Mutations in a nanobody designed against a Curtobacterium CdiI protein

The target is a CdiI immunity protein domain-containing protein from Curtobacterium.

Target sequence: MNDSERRAVVAEIPHLRNLLGAVFNYDWDLDFEDAEAAYASVLDDLDPEARAVYLREAQVLERELTTEAEVQAFLNFVGSGLAPSVHLGVPLAEWPSSLTRRIGEST

Starting nanobody, numbered sequentially: EVQLVESGGGLVQPGRSLTLSCAASGFTFSLVLMGWYRQAPGKQRELVAAILRKFTRYADSVKGRFTISRDNAKNSIYLQMNSLRPEDTALYYCAAIIFDEEPTTYWGQGTQVTVSS

Co-folded model of the target and the binder:
């Protein structure tokens, strides 16, 4: 995946881009106890319409980011401070599906 | 079309309080990263506070004094400014950050806050 392709992915995930790049800025751990707290600040208590928006976007990431290298390159591209293996205990290649699962849970 | 309309600015004495409002239209408000920025004469525009759902972030210079909030039913964000100082004097802008292929920041026209004796 090149940068033009990554920009196309970002255009499909405008709301998750804010989570990954703005909420998980490089200093995010000064504002949150852990990555789950940062997730909760955006993803908890979603009504069904908002949940469907985030879920659709997470499914784009699942489709487009299938290897560790693609996941890492994408997180770097959006300037995310999230490191899924360190902050969530989730292997990089499994992170897109783990995000989809987290959004799909009732809380 | 995106529109952001600030209000609530004015002249206040040091130590007093002021509430800014920003009414938004032209986008799905509840899921958009919103914020307040300010610009003093001769300085660059700087972030004051940002909000996305329950996430909030503040500039160090305003922590404990300013509070950002949002009301999705009114498509509005607010900035409660307490313990105002002369250094808070600036033109305050409402902002919405909307990603398409590139991040795009939409700005209101600004509302002036002047803190002086």
């Amino acid at each position: 995946m090149n940068d033009s392709e990554r920009r196309a992915v970002v255009a499909e995930i405008p709301h998750l881009r804010n989570l990954l790049g703005a909420v998980f800025n490089y200093d995010w751990d000064l504002d949150f106890e852990d990555a789950e707290a940062a997730y909760a600040s955006v993803l908890d208590d979603l009504d069904p319409e908002a949940r469907a928006v985030y879920l659709r976007e997470a499914q784009v990431l699942e489709r487009e980011l299938t290897t560790e290298a693609e996941v890492q390159a994408f997180l770097n591209f959006v300037g995310s401070g999230l490191a899924p293996s360190v902050h969530l205990g989730v292997p990089l290649a499994e992170w897109p599906s783990s995000l989809t699962r987290r959004i799909g849970e009732s809380t | 079309e995106v529109q952001l309309v600030e209000s609530g600015g004015g002249l206040v004495q040091p130590g007093r309080s002021l509430t800014l409002s920003c009414a938004a239209s032209g986008f799905t408000f509840s899921l958009v990263l919103m914020g307040w920025y300010r610009q003093a004469p001769g300085k660059q525009r700087e972030l004051v506070a940002a909000i996305l759902r329950k996430f909030t972030r503040y500039a160090d210079s305003v922590k404990g004094r300013f509070t950002i909030s949002r009301d999705n039913a009114k498509n509005s964000i607010y900035l409660q400014m307490n313990s105002l100082r002369p250094e808070d004097t600036a033109l305050y802008y409402c902002a919405a950050i909307i990603f398409d292929e590139e991040p795009t920041t939409y700005w209101g026209q600004g509302t002036q806050v002047t803190v002086s004796s």

All structures and binding outcomes here are computer predictions, not measurements.

Round 1 changes binder Phe55 to Val and Phe99 to Asp. Phe55 rests on target Val23 and Phe32, and Phe99 on target Pro14, Arg17 and Asn18. Under these mutations, predicted affinity goes down sharply. No reliable complex emerges, plausibly because both patches lose their aromatic cover. The starting sequence remains the working design.

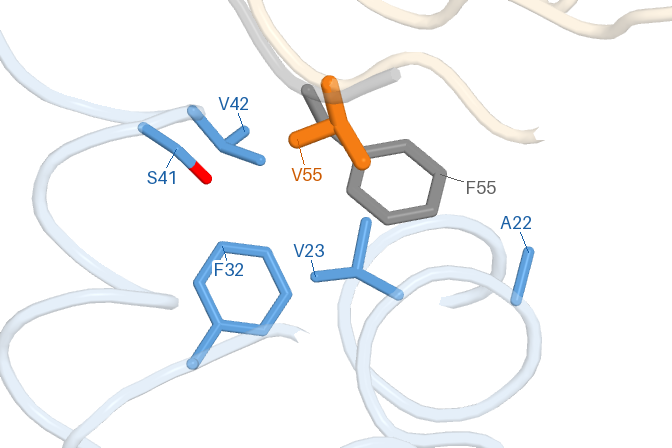
Phe55 to Val near target Val23, Phe32 and Val42, with the old side chain gray, the new one orange and target residues blue. Throughout, dashed lines are the polar contacts of just the one model drawn; the text follows the consensus of the predictions, so the two can differ.

Round 2 changes binder Leu31 to Val, Leu52 to Trp, Arg57 to Ser and Asp100 to Leu. On the target, Leu31 contacts His15, Ala50, Val53 and Tyr54, and Leu52 contacts Asn18 and Val42. Arg57 hydrogen-bonds to target Asn25 and forms a salt bridge with Asp31, while Asp100 grazes target Ala11. With these mutations, predicted affinity falls. Trp52 adds target Val23, but Val31 misses target Val53, and Ser57 and Leu100 find no lasting partner. The losses may outweigh new hydrogen bonds from binder Thr28 and Ser30 to target Glu49 and Asp47.

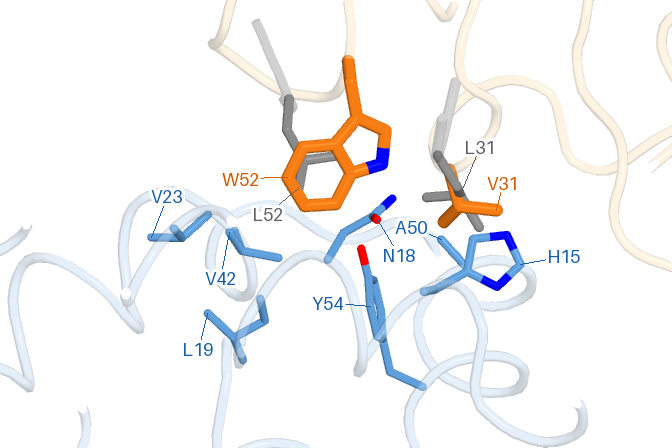
Leu52 to Trp and Leu31 to Val near target His15, Asn18, Val42 and Tyr54.

Round 3 changes binder Leu31 to Thr, beside target His15 and Val53, and Phe55 to Trp, against target Val23 and Phe32. Built from the working design, this variant is predicted to be the weaker binder. Thr31 hydrogen-bonds to target His15 but loses Val53, whereas Trp55 keeps its partners and adds target Ala22. The smaller, more polar threonine is the likelier cause.

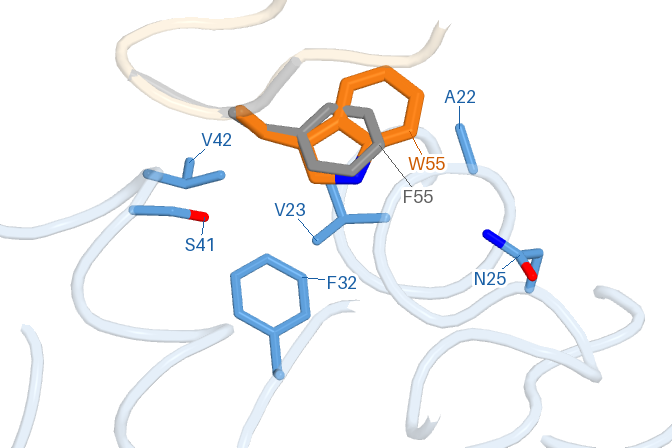
Phe55 to Trp near target Ala22, Val23 and Phe32.

Round 4 changes binder Arg53 to Tyr and Phe55 to Val. Arg53 hydrogen-bonds to the target backbone at Val42, Asp44 and Asp45 and lies against Val42 and Leu46, while Phe55 covers target Val23 and Phe32. Under this pair, modelled affinity goes down steeply. The binder cannot be placed with confidence, as in round 1, which casts suspicion on the shared Val55.

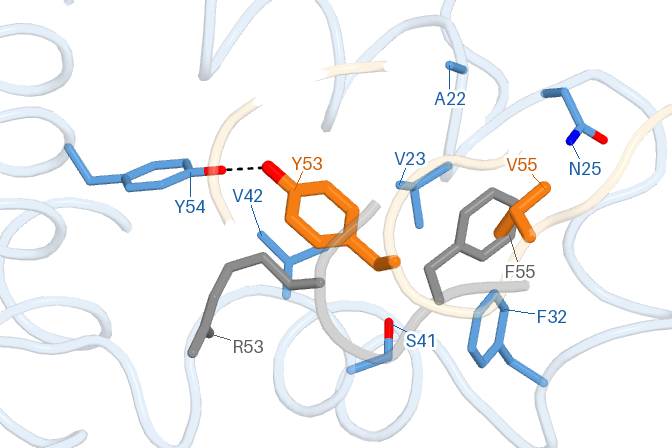
Arg53 to Tyr and Phe55 to Val near target Val23, Phe32, Val42 and Tyr54.

Round 5 changes binder Leu31 to Gly and Glu102 to Lys. Leu31 sits among target His15, Ala50, Val53 and Tyr54, and Glu102 only brushes target Arg7. With these mutations, expected affinity falls a long way. The binding mode is unresolved. Glycine probably leaves the leucine's site empty, and lysine may be repelled by target Arg7.

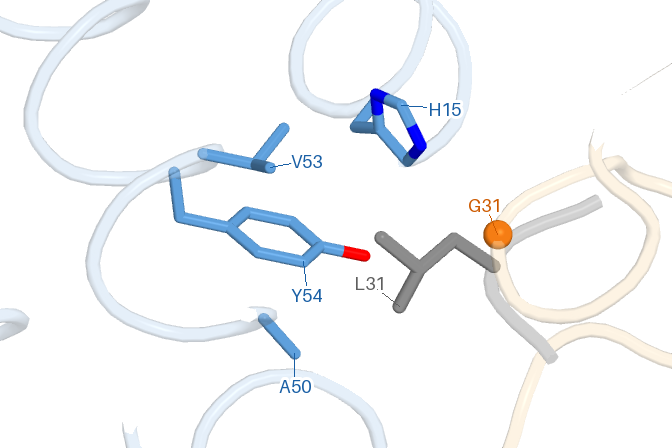
Leu31 to Gly near target His15, Ala50, Val53 and Tyr54.

Round 6 changes binder Leu31 to Tyr, at that same site, and Val32 to Ile, where the valine has no regular target partner. The variant is predicted to bind more weakly than the working design. Tyr31 hydrogen-bonds to target Asp47 but gives up Val53 and Tyr54, and Ile32 just reaches target His15. The long, flat tyrosine seems to fit less well than branched leucine.

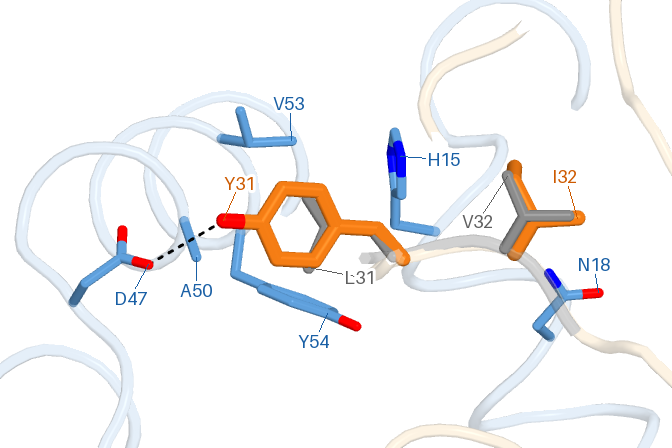
Leu31 to Tyr and Val32 to Ile near target His15, Asp47, Ala50 and Tyr54.

Round 7 changes binder Ser30 to Glu and Lys54 to Arg. Ser30 makes no consistent contact. Lys54 lies against target Ser41, shares a backbone hydrogen bond with it and forms a salt bridge with target Asp45. Under these mutations, predicted affinity goes up, and the variant becomes the working design. Arg54 keeps those interactions and also presses against target Asp45. Its broad guanidinium group may account for the gain, since Glu30 brings a like charge close to target Asp47, but neither mutation is tested alone.

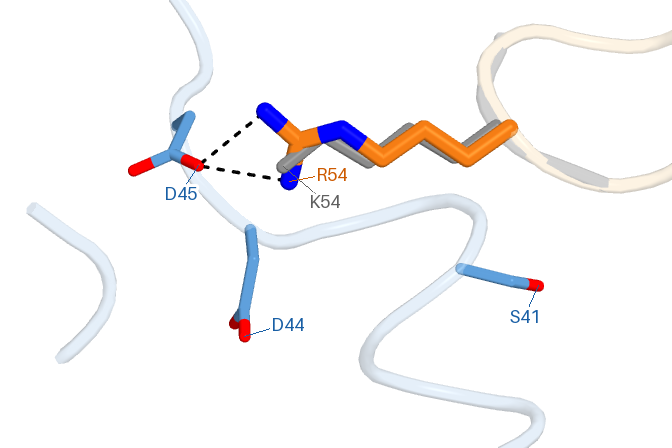
Lys54 to Arg near target Ser41, Asp44 and Asp45.

Round 8 changes binder Leu31 to Tyr, in the site around target Tyr54, and Phe55 to His, over target Val23 and Phe32. With this pair, computed affinity falls far below that of the working design. No dependable pose results. Tyr31 appeared to fit poorly before, and the smaller, more polar histidine probably covers the nonpolar patch less well.

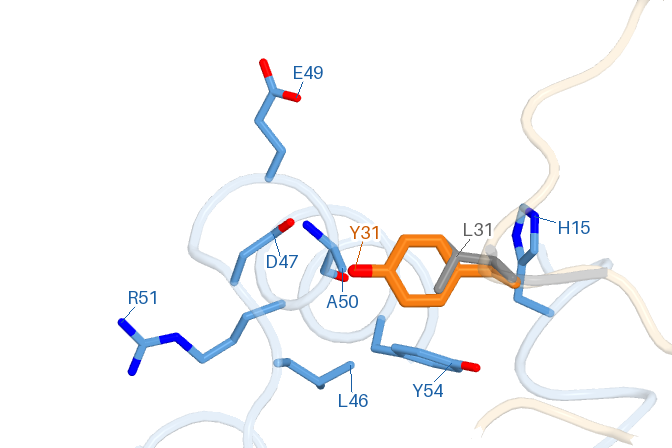
Leu31 to Tyr, overlaid on the earlier design's pose, near target His15, Asp47, Ala50 and Tyr54.

Round 9 changes binder Arg54 to Val and Glu101 to Val. Arg54 engages target Ser41 and Asp45, and Glu101 touches target Ala11. Made from the working design, this variant is predicted to be much the weaker binder. Val54 holds on to target Ser41, and Val101 shifts to target Arg7. Target Asp45 loses both its salt bridge and its backbone hydrogen bond from binder Arg53, suggesting that a positive side chain at 54 secures this stretch of target loop.

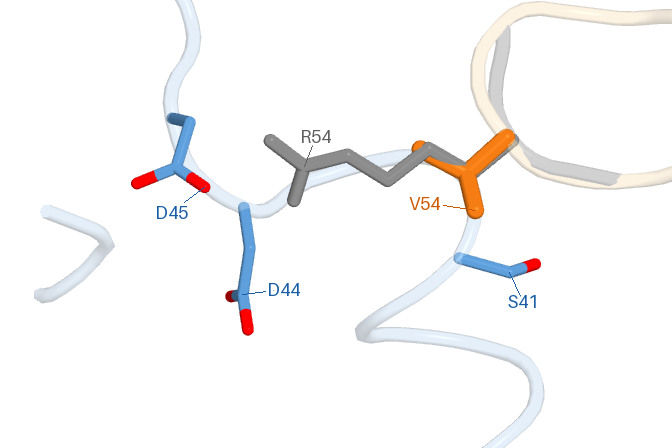
Arg54 to Val near target Ser41, Asp44 and Asp45.

Round 10 changes binder Phe55 to Met and Arg57 to Gln. Phe55 covers target Val23 and Phe32, while Arg57 now only skims target Asn25. Under these mutations, modelled affinity goes down. Met55 retains both partners, and Gln57 lightly touches target Ala22, Val23, Asn25 and Asp31. The contacts do not explain the decline, although a flexible methionine may pack less firmly than a ring.

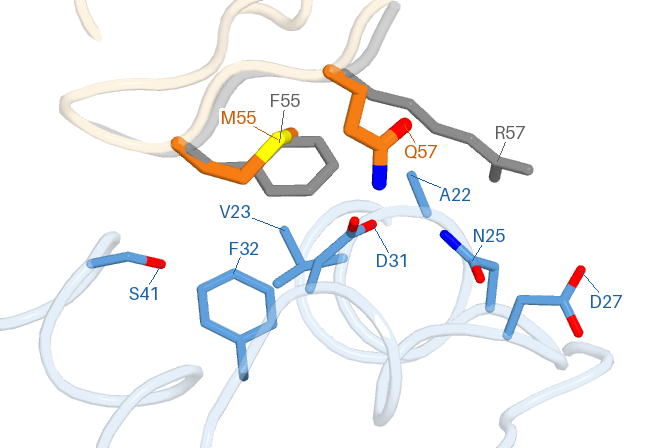
Phe55 to Met and Arg57 to Gln near target Val23, Asn25, Asp31 and Phe32.

Round 11 changes binder Glu30 to Arg, near target Asp47, and Phe55 to Lys, on target Val23 and Phe32. With these mutations, predicted affinity falls sharply. The complex is too uncertain to read. Arginine should suit the neighbouring aspartate, so placing a charged lysine on the nonpolar patch is the more plausible problem.

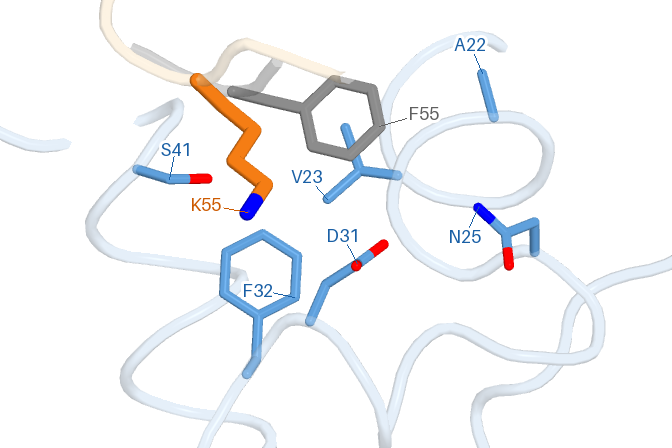
Phe55 to Lys near target Val23, Asp31 and Phe32.

Round 12 changes binder Leu31 to Phe, Arg57 to Asn, Ile97 to Thr and Phe99 to Leu. Leu31 occupies the site around target Tyr54, and Phe99 covers target Pro14, Arg17 and Asn18. Arg57 and Ile97 graze target Asn25 and Asn18, respectively. The variant is expected to bind far more weakly than the working design. It has no trustworthy pose. Altered shapes at binder positions 31 and 99 may matter most, but the effects cannot be separated.

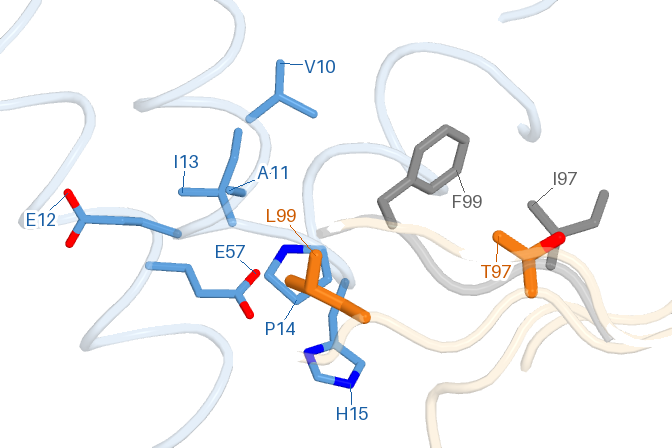
Phe99 to Leu and Ile97 to Thr, overlaid on the earlier design's pose, near target Val10, Pro14 and His15.

Round 13 changes binder Arg53 to Phe, Arg54 to Leu, Phe55 to His and Glu102 to Trp. The arginines hold the target between Ser41 and Leu46, Phe55 meets target Val23 and Phe32, and Glu102 brushes target Arg7. Under this set, computed affinity goes down steeply. The binder finds no clear placement, probably because three adjacent CDR2 contact residues change together, including the charge facing target Asp45.

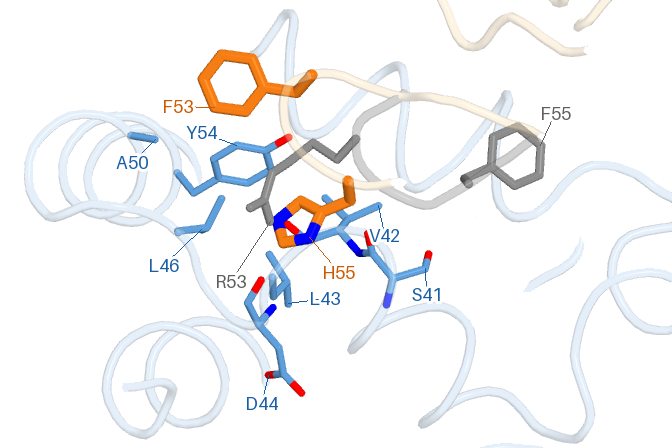
Arg53 to Phe and Phe55 to His near target Ser41, Val42, Asp44 and Leu46.

Round 14 changes binder Arg53 to Leu and Phe55 to Tyr. Arg53 bonds to the target backbone at Val42, Asp44 and Asp45, and Phe55 rests on target Val23 and Phe32. With this pair, predicted affinity falls. Leu53 meets target Val42, Leu46 and Tyr54, but its side chain cannot hydrogen-bond. Tyr55 keeps the ring's contacts. New bonds to the target backbone, from Tyr55 to Ser41 and from Arg54 to Asp44, apparently do not make up for those lost.

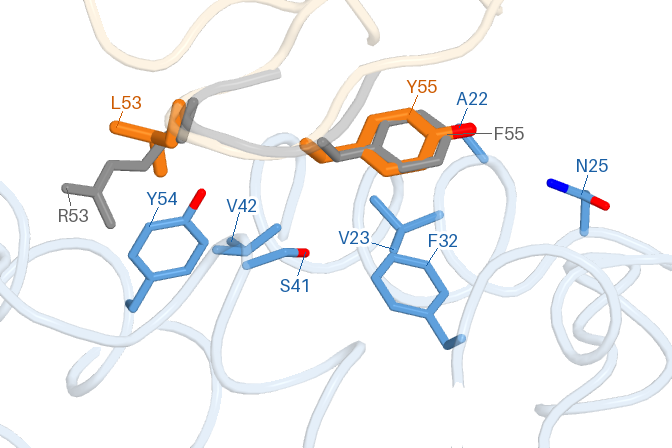
Arg53 to Leu and Phe55 to Tyr near target Val23, Phe32, Val42 and Tyr54.

Round 15 changes binder Phe55 to Ser, over target Val23 and Phe32, and Ile97 to Asn, at the edge of target Asn18. Derived from the working design, the variant is modelled as by far the weaker binder. No convincing complex forms. Serine is probably too small and polar to cover the patch.

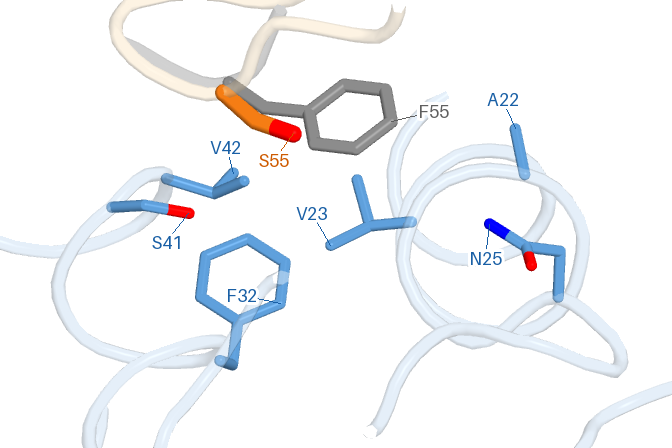
Phe55 to Ser near target Ala22, Val23 and Phe32.

Round 16 changes binder Leu31 to Thr, Arg57 to His, Phe99 to Asp and Glu102 to Trp. Leu31 and Phe99 cover the sites around target Tyr54 and Pro14, while Arg57 and Glu102 skim target Asn25 and Arg7. Under these mutations, expected affinity goes down greatly. The pose is undetermined. Thr31 and Asp99 both appeared in earlier losses, and again swap nonpolar bulk for small polar groups, a likely cost.

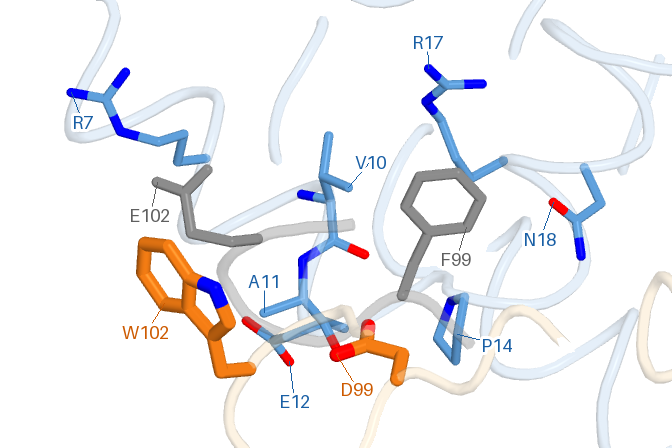
Phe99 to Asp and Glu102 to Trp, overlaid on the earlier design's pose, near target Arg7, Pro14 and Arg17.

Round 17 changes binder Arg53 to His, Phe55 to Trp, Phe99 to Tyr and Pro103 to Met. Arg53 bonds to the target backbone around Asp44, Phe55 covers target Val23 and Phe32, and Phe99 covers target Pro14, Arg17 and Asn18. Pro103 has no lasting contact. With these mutations, predicted affinity rises, and all four enter the working design. His53 still touches target Val42 and Leu46 and bonds to the Asp44 backbone. Trp55 adds target Ala22, Tyr99 retains only target Pro14, and Met103 stays unengaged. Broader coverage by tryptophan may help, with Thr31 perhaps masking that benefit in round 3, but the contacts do not fully explain the gain.

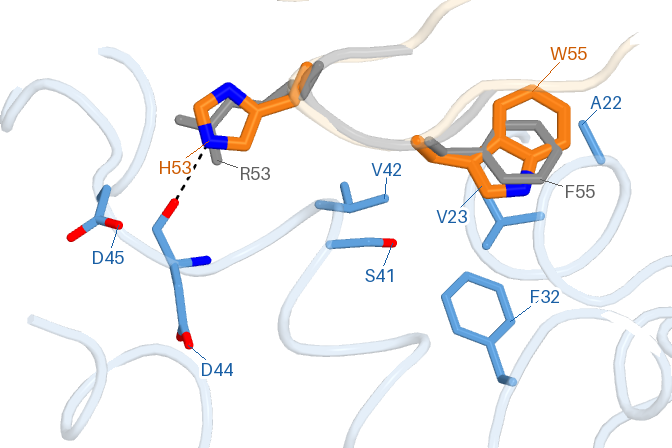
Arg53 to His and Phe55 to Trp near target Ala22, Val23, Phe32, Val42 and Asp44.

Round 18 changes binder Val32 to Thr and Glu101 to Pro. Neither old residue now contacts the target consistently. Built from the working design, this variant is predicted to be the stronger binder, and takes its place. Thr32 has no regular partner, and Pro101 just reaches target Ala11. Binder His53 trades its bond to target Asp44 for packing and a hydrogen bond with target Tyr54, while binder Leu52 leaves target Asn18. The benefit may be indirect, for example through proline stiffening CDR3.

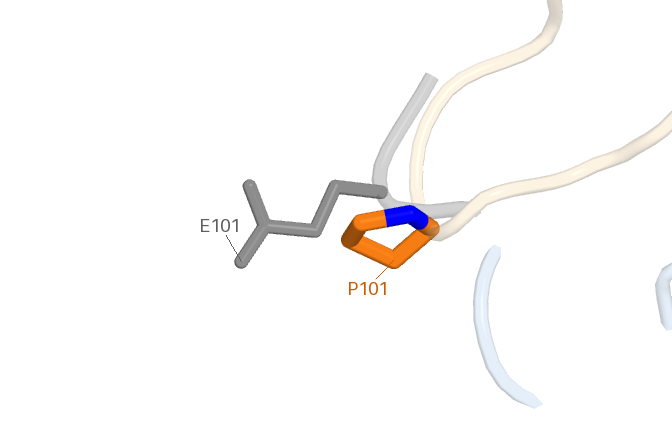
Glu101 to Pro, with no target residue near enough to be drawn.

Round 19 changes binder Glu30 to Ala and Leu33 to Asp. Glu30 lies against the like-charged target Asp47, and Leu33 against target Asn18. Under this pair, predicted affinity goes down sharply. Ala30 keeps its contact, but Asp33 scarcely reaches target Asn18, which binder Tyr99 now touches and hydrogen-bonds. Binder His53 returns from target Tyr54 to Asp44. Since alanine should relieve repulsion, the likelier cost is a partly buried charge in place of Leu33.

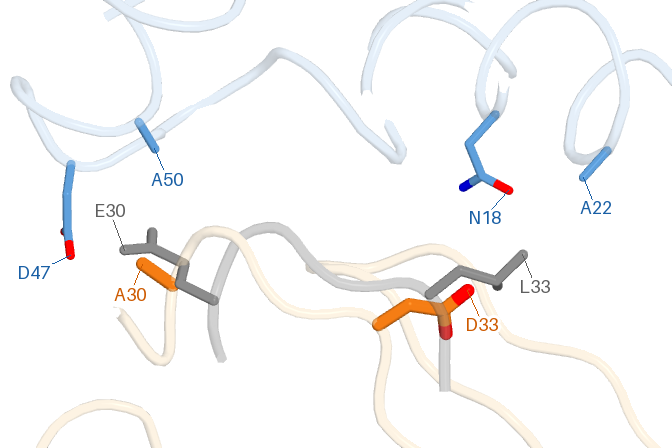
Glu30 to Ala and Leu33 to Asp near target Asn18, Ala22, Asp47 and Ala50.

The best design overall comes from round 18 and is predicted to bind far better than the start, with a confidently modelled interface. It carries Ser30 to Glu, Val32 to Thr, Arg53 to His, Lys54 to Arg, Phe55 to Trp, Phe99 to Tyr, Glu101 to Pro and Pro103 to Met.

Final sequence: EVQLVESGGGLVQPGRSLTLSCAASGFTFELTLMGWYRQAPGKQRELVAAILHRWTRYADSVKGRFTISRDNAKNSIYLQMNSLRPEDTALYYCAAIIYDPEMTTYWGQGTQVTVSS

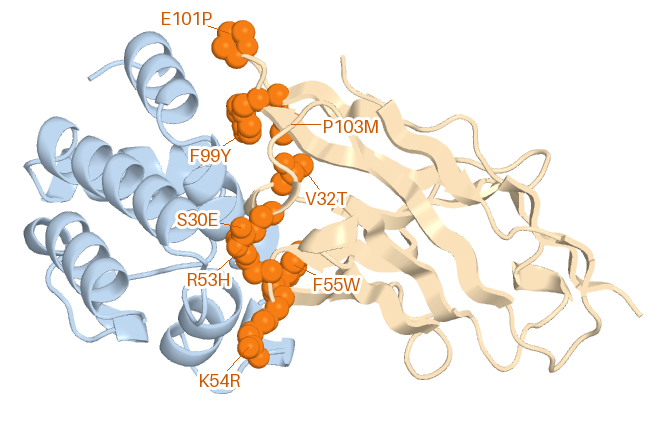
The whole final complex, with the target pale blue, the binder pale orange and side chains that differ from the start as orange spheres.

Because every round combines mutations, the preferences at single positions are inferences. The predictions favor a large aromatic residue, Trp or Phe, at binder position 55, over target Val23 and Phe32. They favor leucine at 31, among target His15, Ala50, Val53 and Tyr54, and a positive side chain at 54, paired with target Asp45. Binder position 53 appears best served by a residue such as His or Arg that can hydrogen-bond while lying against target Val42 and Leu46. An aromatic ring at 99 covers target Pro14 and Arg17, and leucines at 33 and 52 meet target Asn18 and Val42.

The predictions disfavor small, strongly polar or charged residues at binder position 55, either smaller or bulkier replacements for Leu31, loss of the charge at 54, and aspartate at 33 or 99. They generally favor keeping well-fitted nonpolar packing over trading it for a new hydrogen bond.